Our target was a bacterial cupin domain-containing protein, with this sequence: MGHGERFASRVALIAPKVGAQKLGYNVTIIPPGKRAFPLHNHHVNEEMFFVLEGEGELRLRDERHPIRRGDVIACPPGGPESAHQIINTSDSVELKLFAVSTKMMPEVVDYPDSGRFGVLAELGTDAEGKPRTFRYIGREKESLDYWEGNE

The starting design was a 76-residue minibinder: SIRTELYHVIIVDGGRAHEYEVPAIVDTFRDPDDGRPLRALTIHFRPPDTDLKALNLFRVIDADSNVLAVEYSRSN

Predicted complex (target, then binder):
């Protein structure tokens, strides 16, 4: 066991341990010319993207920023002015991302391109022991009067 | 082996892309259990333009770009 082996052994096999309880993660593959998701922002959770393969653009409302293999993109919580979208600008090559997010509940998401918002909350567990999820997508302009039905 | 490489880091804040060329520690080594080549990336980066939180990233990938480990956080 040499001194060089200490640097080689600093990495444990930690795939099931690292961030598993507090972080969600996935690999997202975006076909040529496609977008991963609508332009959106999170009010509570932070997202991070790591470009594994390919290239494309990070869209921030009015701006587009080139992204390529090796890039790290941090999207902290923010309002609709901070909304982001990832676009595969290639006509032939897949864009492969590693996505990481915090998993805090409740969450509110804005979708500025369509004027919508979403709410996601866990409301306990059902009879089978699974999380009971509340999920609502609406438009702010369709809000009801606070006192409606309580005249 | 260990080397420093520059990575492009984008931090979104206030609707702006804050872009940096960040030195990262890249450690290329072999898994002590099965000998496969692994690549570890470590970034600890405090943006110099003030109120943005530090970015802390650690990840390990294999030769096929499978992510075997990740730690990610933002800190004051």
């Amino acid at each position: 066991m040499g001194h060089g082996e200490r640097f080689a052994s600093r990495v444990a096999l930690i795939a099931p341990k690292v961030g598993a309880q507090k972080l969600g993660y996935n690999v997202t593959i975006i076909p040529p010319g496609k977008r991963a998701f609508p332009l959106h922002n999170h009010h509570v959770n932070e997202e991070m993207f790591f470009v594994l393969e390919g290239e494309g653009e990070l869209r921030l409302r009015d701006e587009r920023h080139p992204i390529r293999r090796g890039d790290v993109i941090a999207c902290p919580p923010g309002g609709p002015e901070s909304a982001h979208q990832i676009i595969n600008t290639s006509d032939s090559v897949e864009l492969k991302l590693f996505a990481v997010s915090t998993k805090m509940m409740p969450e509110v998401v804005d979708y500025p391109d369509s004027g919508r918002f979403g709410v996601l909350a866990e409301l306990g567990t059902d009879a089978e022991g699974k999380p009971r999820t509340f999920r609502y997508i609406g438009r702010e302009k369709e809000s009801l009067d606070y006192w409606e039905g309580n005249e | 082996s260990i080397r420093t490489e520059l990575y492009h880091v984008i931090i979104v804040d206030g609707g702006r892309a804050h872009e940096y060329e960040v030195p990262a520690i890249v450690d290329t080594f072999r898994d002590p259990d099965d000998g496969r080549p692994l690549r570890a990336l470590t970034i600890h980066f405090r943006p110099p333009d003030t109120d943005l939180k530090a970015l802390n990233l650690f990840r390990v990938i294999d030769a096929d770009s499978n992510v075997l480990a990740v730690e990610y956080s933002r800190s004051n």

The site lay mostly on the target's β-strands. The binder's first strand paired, backbone to backbone, with target Val72 and Ala74. Binder strands three to five and a loop covered a hydrophobic patch formed by target Met48, Phe50, Leu52 and Phe98, while polar contacts reached target Glu46, His65 and Asp71. All structures and binding effects here were model predictions, and experiments might show something different. Each candidate was compared with the template, meaning the best design up to that point.

The first candidate, V70F, was predicted to be very harmful. Binder Val70, on the fifth strand, had rested against target Phe98, and with phenylalanine there the complex could not be modelled with confidence. The ring may have been too bulky for that spot.

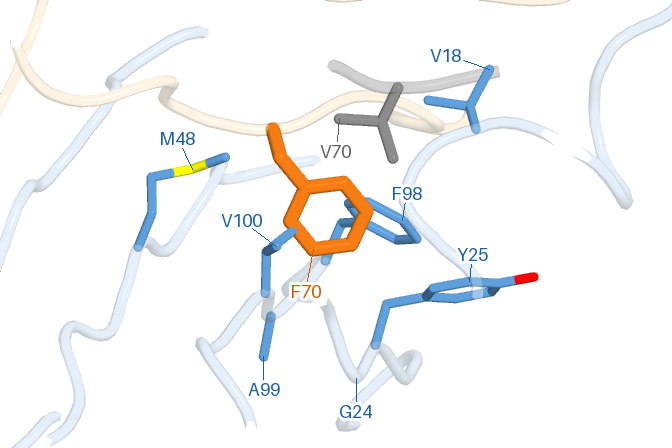
V70F, laid onto the earlier design's pose, is shown near target Tyr25, Met48 and Phe98, with the old side chain gray, the new one orange and target residues blue. Dashes in these pictures mark polar contacts in a single prediction; the text counts only contacts that most of the models share.

F29L underperformed badly in silico. Binder Phe29, on the second strand, had made no consistent contact with the target, yet the leucine variant had no reliable placement. The contacts did not explain this.

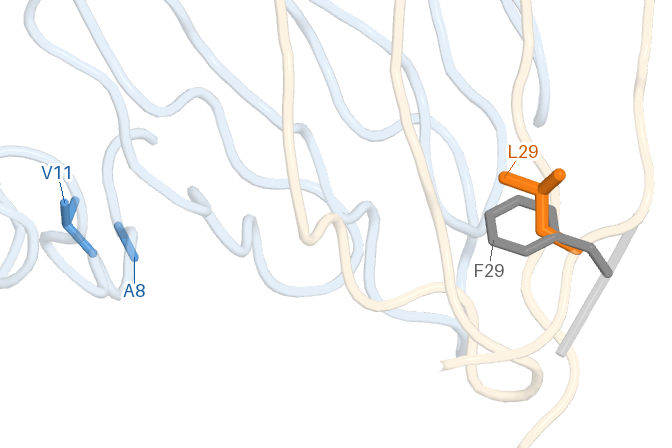
F29L is shown with target Ala8 and Val11.

With R16E, predicted affinity decreased sharply. Binder Arg16, also on the second strand, had only grazed target Leu60, and the glutamate left the binding arrangement uncertain. The charge reversal may have mattered, though no specific interaction pointed to it.

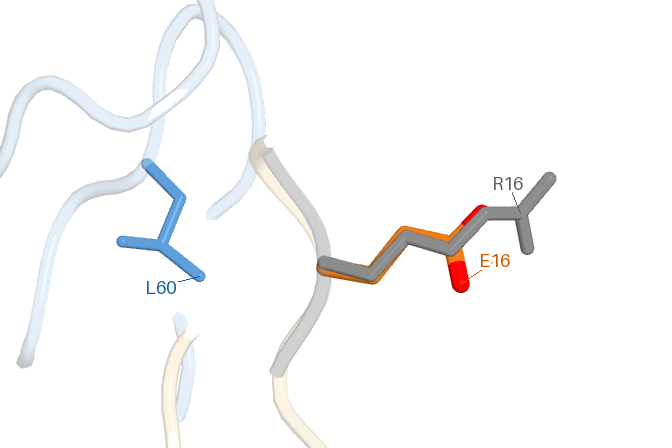
R16E is shown with target Leu60.

V12I was predicted to be beneficial, and it became the template. On the binder's first strand, valine had touched target Leu60 and Cys75. Isoleucine gave up Cys75 but kept Leu60 and the backbone pairing with Ala74, and reached target Leu58, Ser82 and His84. Binder Gly15 also gained a backbone hydrogen bond to target Arg61. The extra carbon probably filled the pocket better while preserving the β-branched shape that suits a strand.

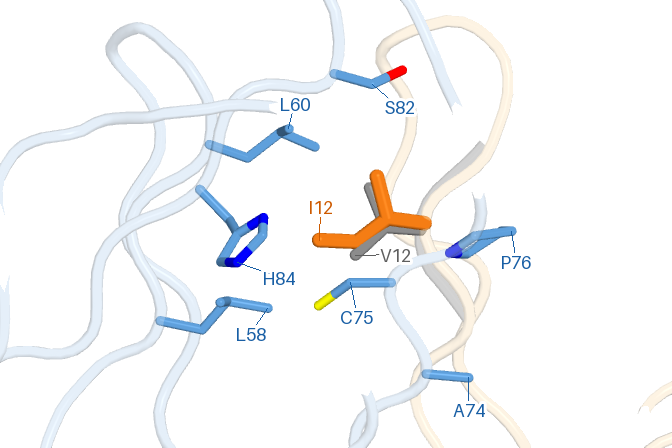
V12I is shown among target Leu58, Leu60, Cys75, Ser82 and His84.

V9T was expected to hurt considerably. Binder Val9, on the first strand, had lightly touched target Val72. Threonine actually made fuller contact there, and binder Leu57 gained contact with target Met48, so lost packing was no explanation. Perhaps a hydroxyl was costly in these nonpolar surroundings.

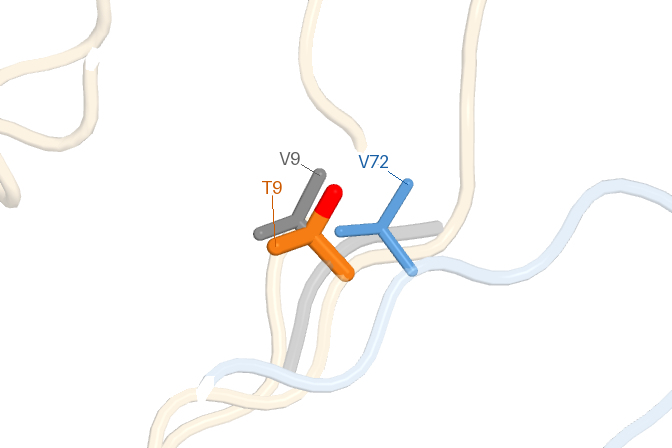
V9T is shown with target Val72.

Predicted affinity decreased with S65D. Binder Ser65 sat in a loop at the fringe of target Leu52, Glu53 and Lys96. Aspartate placed a negative charge close to Glu53, making repulsion a likely cause.

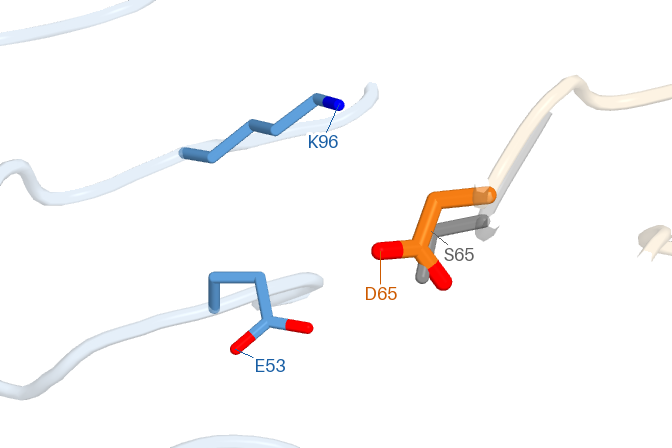
S65D is shown with target Glu53 and Lys96.

V70F, now on the template carrying Ile12, underperformed by a wide margin in silico. Valine had lain against target Tyr25 and Phe98, whereas the ring left Tyr25 and met Met48, Phe98 and Val100. Finding new neighbours was not enough, plausibly because the ring crowded the two sheets.

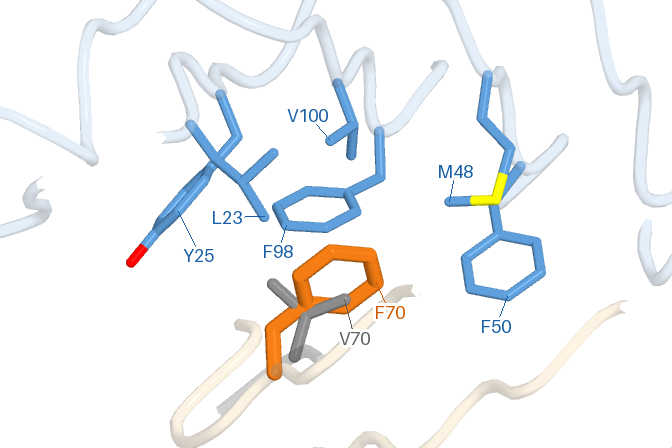
V70F is shown among target Tyr25, Met48, Phe98 and Val100.

With R59M, predicted affinity increased greatly, and this candidate became the template. Arginine on the binder's fourth strand had leaned on target Phe50, while methionine contacted both Phe50 and Phe98. Binder Ile61 also settled against Phe50. Replacing a charge with a flexible nonpolar chain probably suited this aromatic patch, enough to outweigh binder Arg39 coming close to the similarly charged target Arg69.

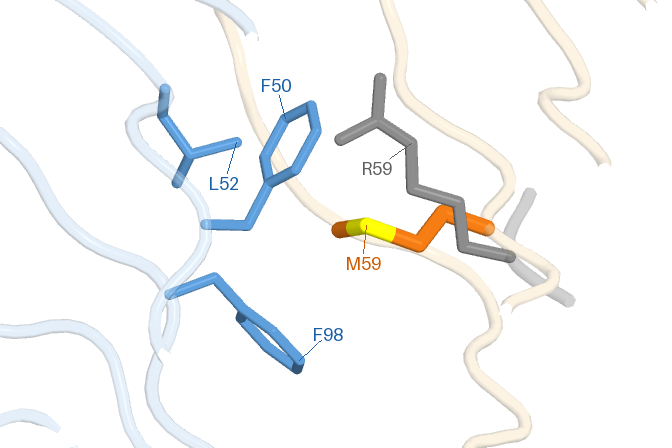
R59M is shown with target Phe50, Leu52 and Phe98.

G15M was predicted to be neutral. In a binder loop, Gly15 had made backbone hydrogen bonds to target Arg61 and Ser82. Methionine kept the first, lost the second, and lay against target Arg61 and Glu81. The trade seemed even, and glycine stayed.

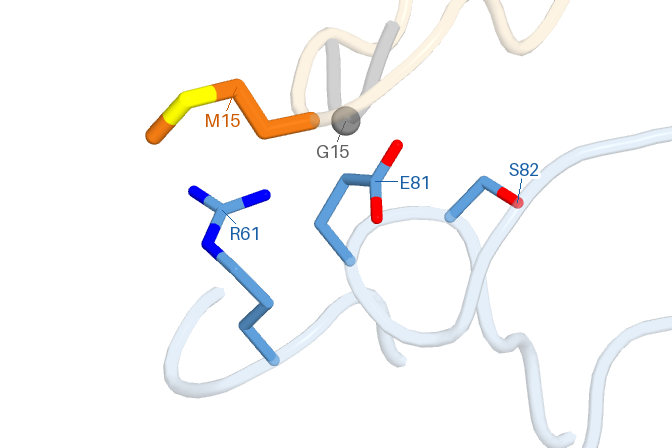
G15M is shown with target Arg61, Glu81 and Ser82.

I61V left predicted affinity essentially unchanged. Binder Ile61, on the fourth strand, had contacted target Phe50 and Leu52, but the shorter valine only brushed Leu52. Binder Ser65 gained contact with Leu52, which may have compensated. Isoleucine was kept.

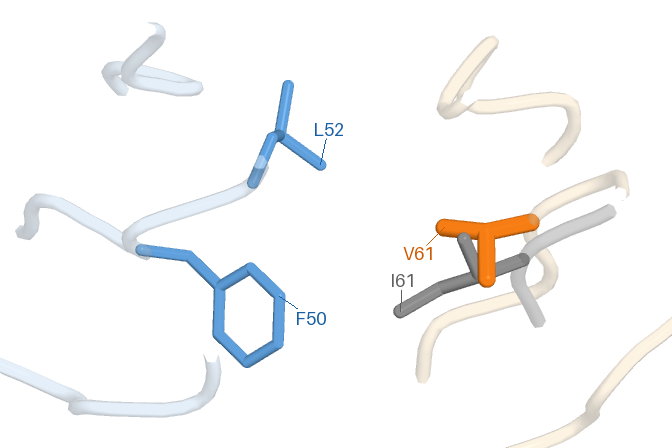
I61V is shown with target Phe50 and Leu52.

M59L performed on a par with the template in silico. Leucine met target Phe50 and Phe98 just as methionine had, suggesting that the position needed a medium-sized nonpolar side chain rather than sulfur in particular. Methionine stayed.

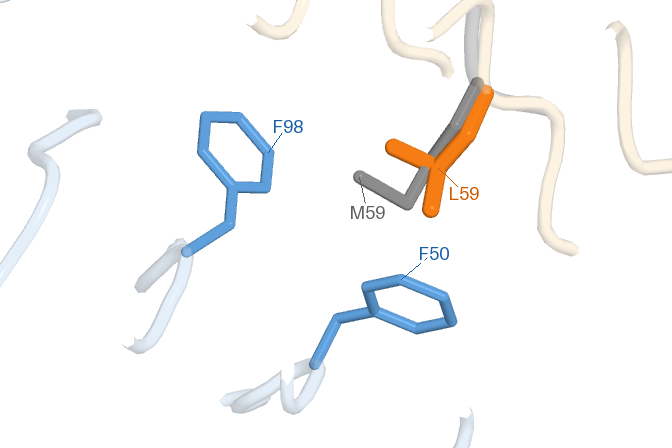
M59L is shown with target Phe50 and Phe98.

V9G was predicted to be deleterious. Binder Val9 sat against target Val72 in this template, and glycine kept only a trace of that contact. Glycine also tends to loosen strands. Taken with the threonine result, this suggested a need for a side chain that was fully nonpolar.

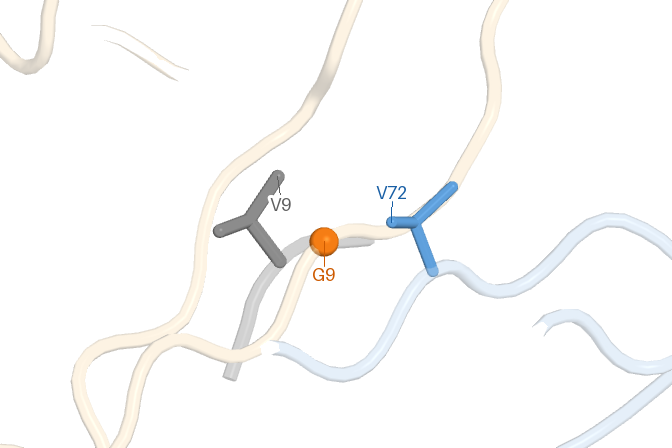
V9G is shown with target Val72.

V70A was predicted to be harmless, though it brought no gain and was not adopted. Alanine still touched target Tyr25 and Phe98, as valine had. Elsewhere, binder His8 lost its hydrogen bond to target Asp71, and binder Leu57 left target Val72. Position 70 apparently tolerated shrinking far better than an aromatic ring.

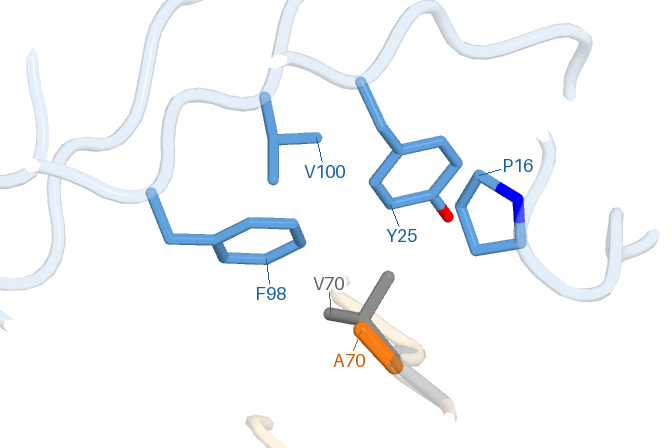
V70A is shown with target Tyr25 and Phe98.

S65K was expected neither to help nor to hurt. In this template, binder Ser65 hydrogen-bonded to target Glu53 and nestled against Glu53 and Lys96. Lysine kept only the backbone hydrogen bond to Lys96 and approached the positive target Arg69, while binder Arg39 was no longer near that residue. One repulsion may have replaced another, whereas aspartate had simply added one. Serine remained.

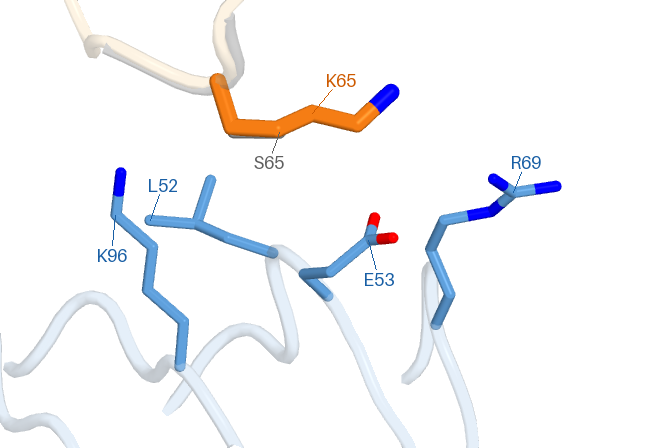
S65K is shown with target Glu53, Arg69 and Lys96.

Predicted affinity held steady with L57F. On the binder's fourth strand, leucine had contacted target Val72, and phenylalanine added Met48 and Phe50. However, binder Ile61 lost its own contact with Phe50, so the ring may merely have redistributed the packing. The template kept leucine.

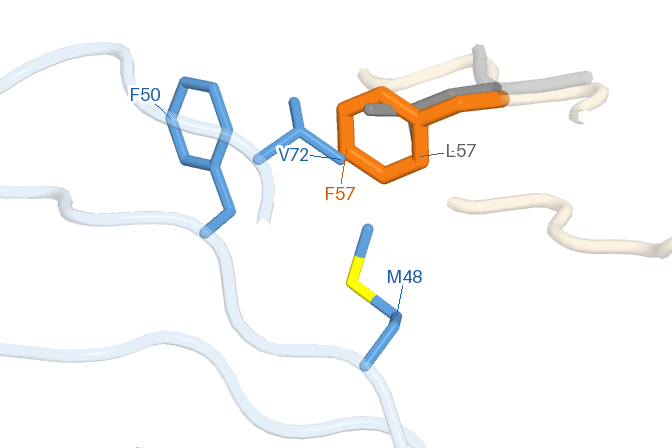
L57F is shown with target Met48, Phe50 and Val72.

R74Y was predicted to be neutral and was set aside. Binder Arg74, on the fifth strand, had formed a salt bridge with target Glu46. Tyrosine lay against target Pro76 instead, and binder Tyr72 also lost its hydrogen bond and packing with Glu46. Either those polar contacts contributed little, or the proline contact offset them.

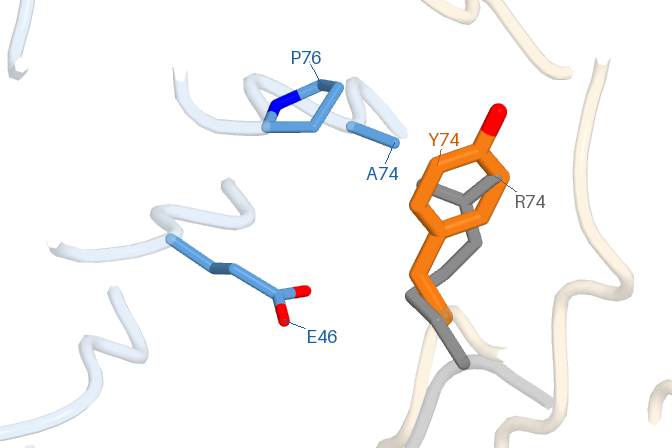
R74Y is shown with target Glu46, Ala74 and Pro76.

I11K was predicted to be highly deleterious. Lysine touched target Ala74, as isoleucine had from the binder's first strand, but packing was lost elsewhere: binder Ile10 left target Ile73, binder Leu57 left target Val72, and binder Tyr72 loosened from target Glu46. A flexible, charged residue in the pairing strand probably unsettled the wider interface.

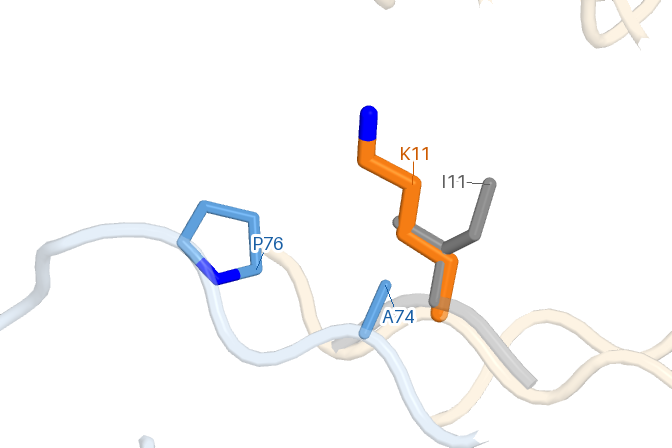
I11K is shown with target Ala74 and Pro76.

D13T made no clear difference in silico. Binder Asp13, on the first strand, had skimmed target Ser82. Threonine skimmed both Pro76 and Ser82, and binder Ile11 gained contact with Pro76. The position seemed too peripheral to matter much, and aspartate stayed.

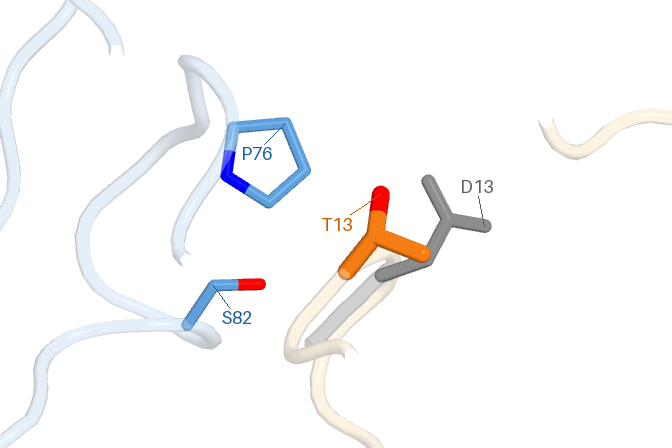
D13T is shown with target Pro76 and Ser82.

V70I was predicted to be harmless, with no advantage over the template. Isoleucine kept valine's contact with target Phe98 but lost Tyr25. Alanine, valine and isoleucine thus fared alike, consistent with a space that accepted modest aliphatic side chains but had too little room for phenylalanine.

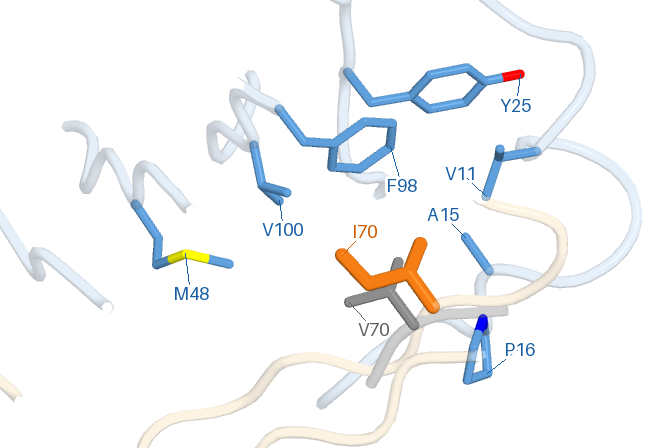
V70I is shown with target Tyr25, Met48, Phe98 and Val100.

The best design overall carried V12I and R59M. It far outperformed the starting design in silico, and its interface was modelled with confidence. Its sequence was: SIRTELYHVIIIDGGRAHEYEVPAIVDTFRDPDDGRPLRALTIHFRPPDTDLKALNLFMVIDADSNVLAVEYSRSN

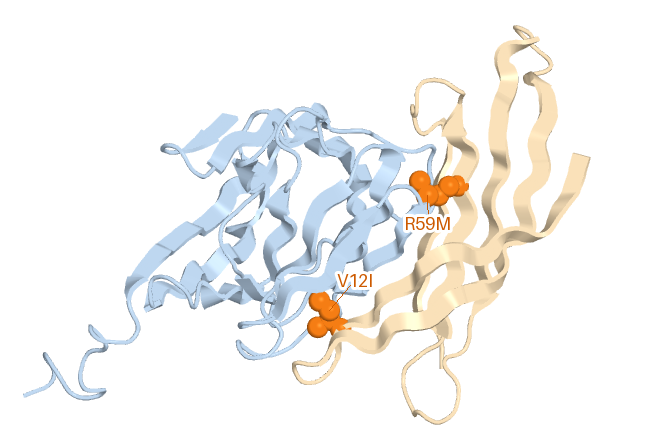
The whole final complex is shown with the target pale blue, the binder pale orange, and side chains that differ from the start as orange spheres.

For this target, the predictions favored a binder strand paired with target Val72 and Ala74 and lined with nonpolar, β-branched side chains: Val9, Ile10, Ile11 and Ile12, the last reaching target Leu58, Leu60 and His84. They also favored hydrophobic cover over target Phe50, Leu52 and Phe98, above all methionine or leucine at binder position 59. Around it, the binder could carry leucine or phenylalanine at 57, isoleucine or valine at 61, and a small to medium aliphatic residue at 70. Binder positions 13, 15 and 74 each tolerated the substitution tried, even at the cost of a salt bridge.

The predictions argued against threonine or glycine at binder position 9, lysine at 11, arginine at 59, phenylalanine at 70, and aspartate at 65 beside target Glu53. They also favored keeping binder Arg16 and Phe29, although neither made much contact with the target.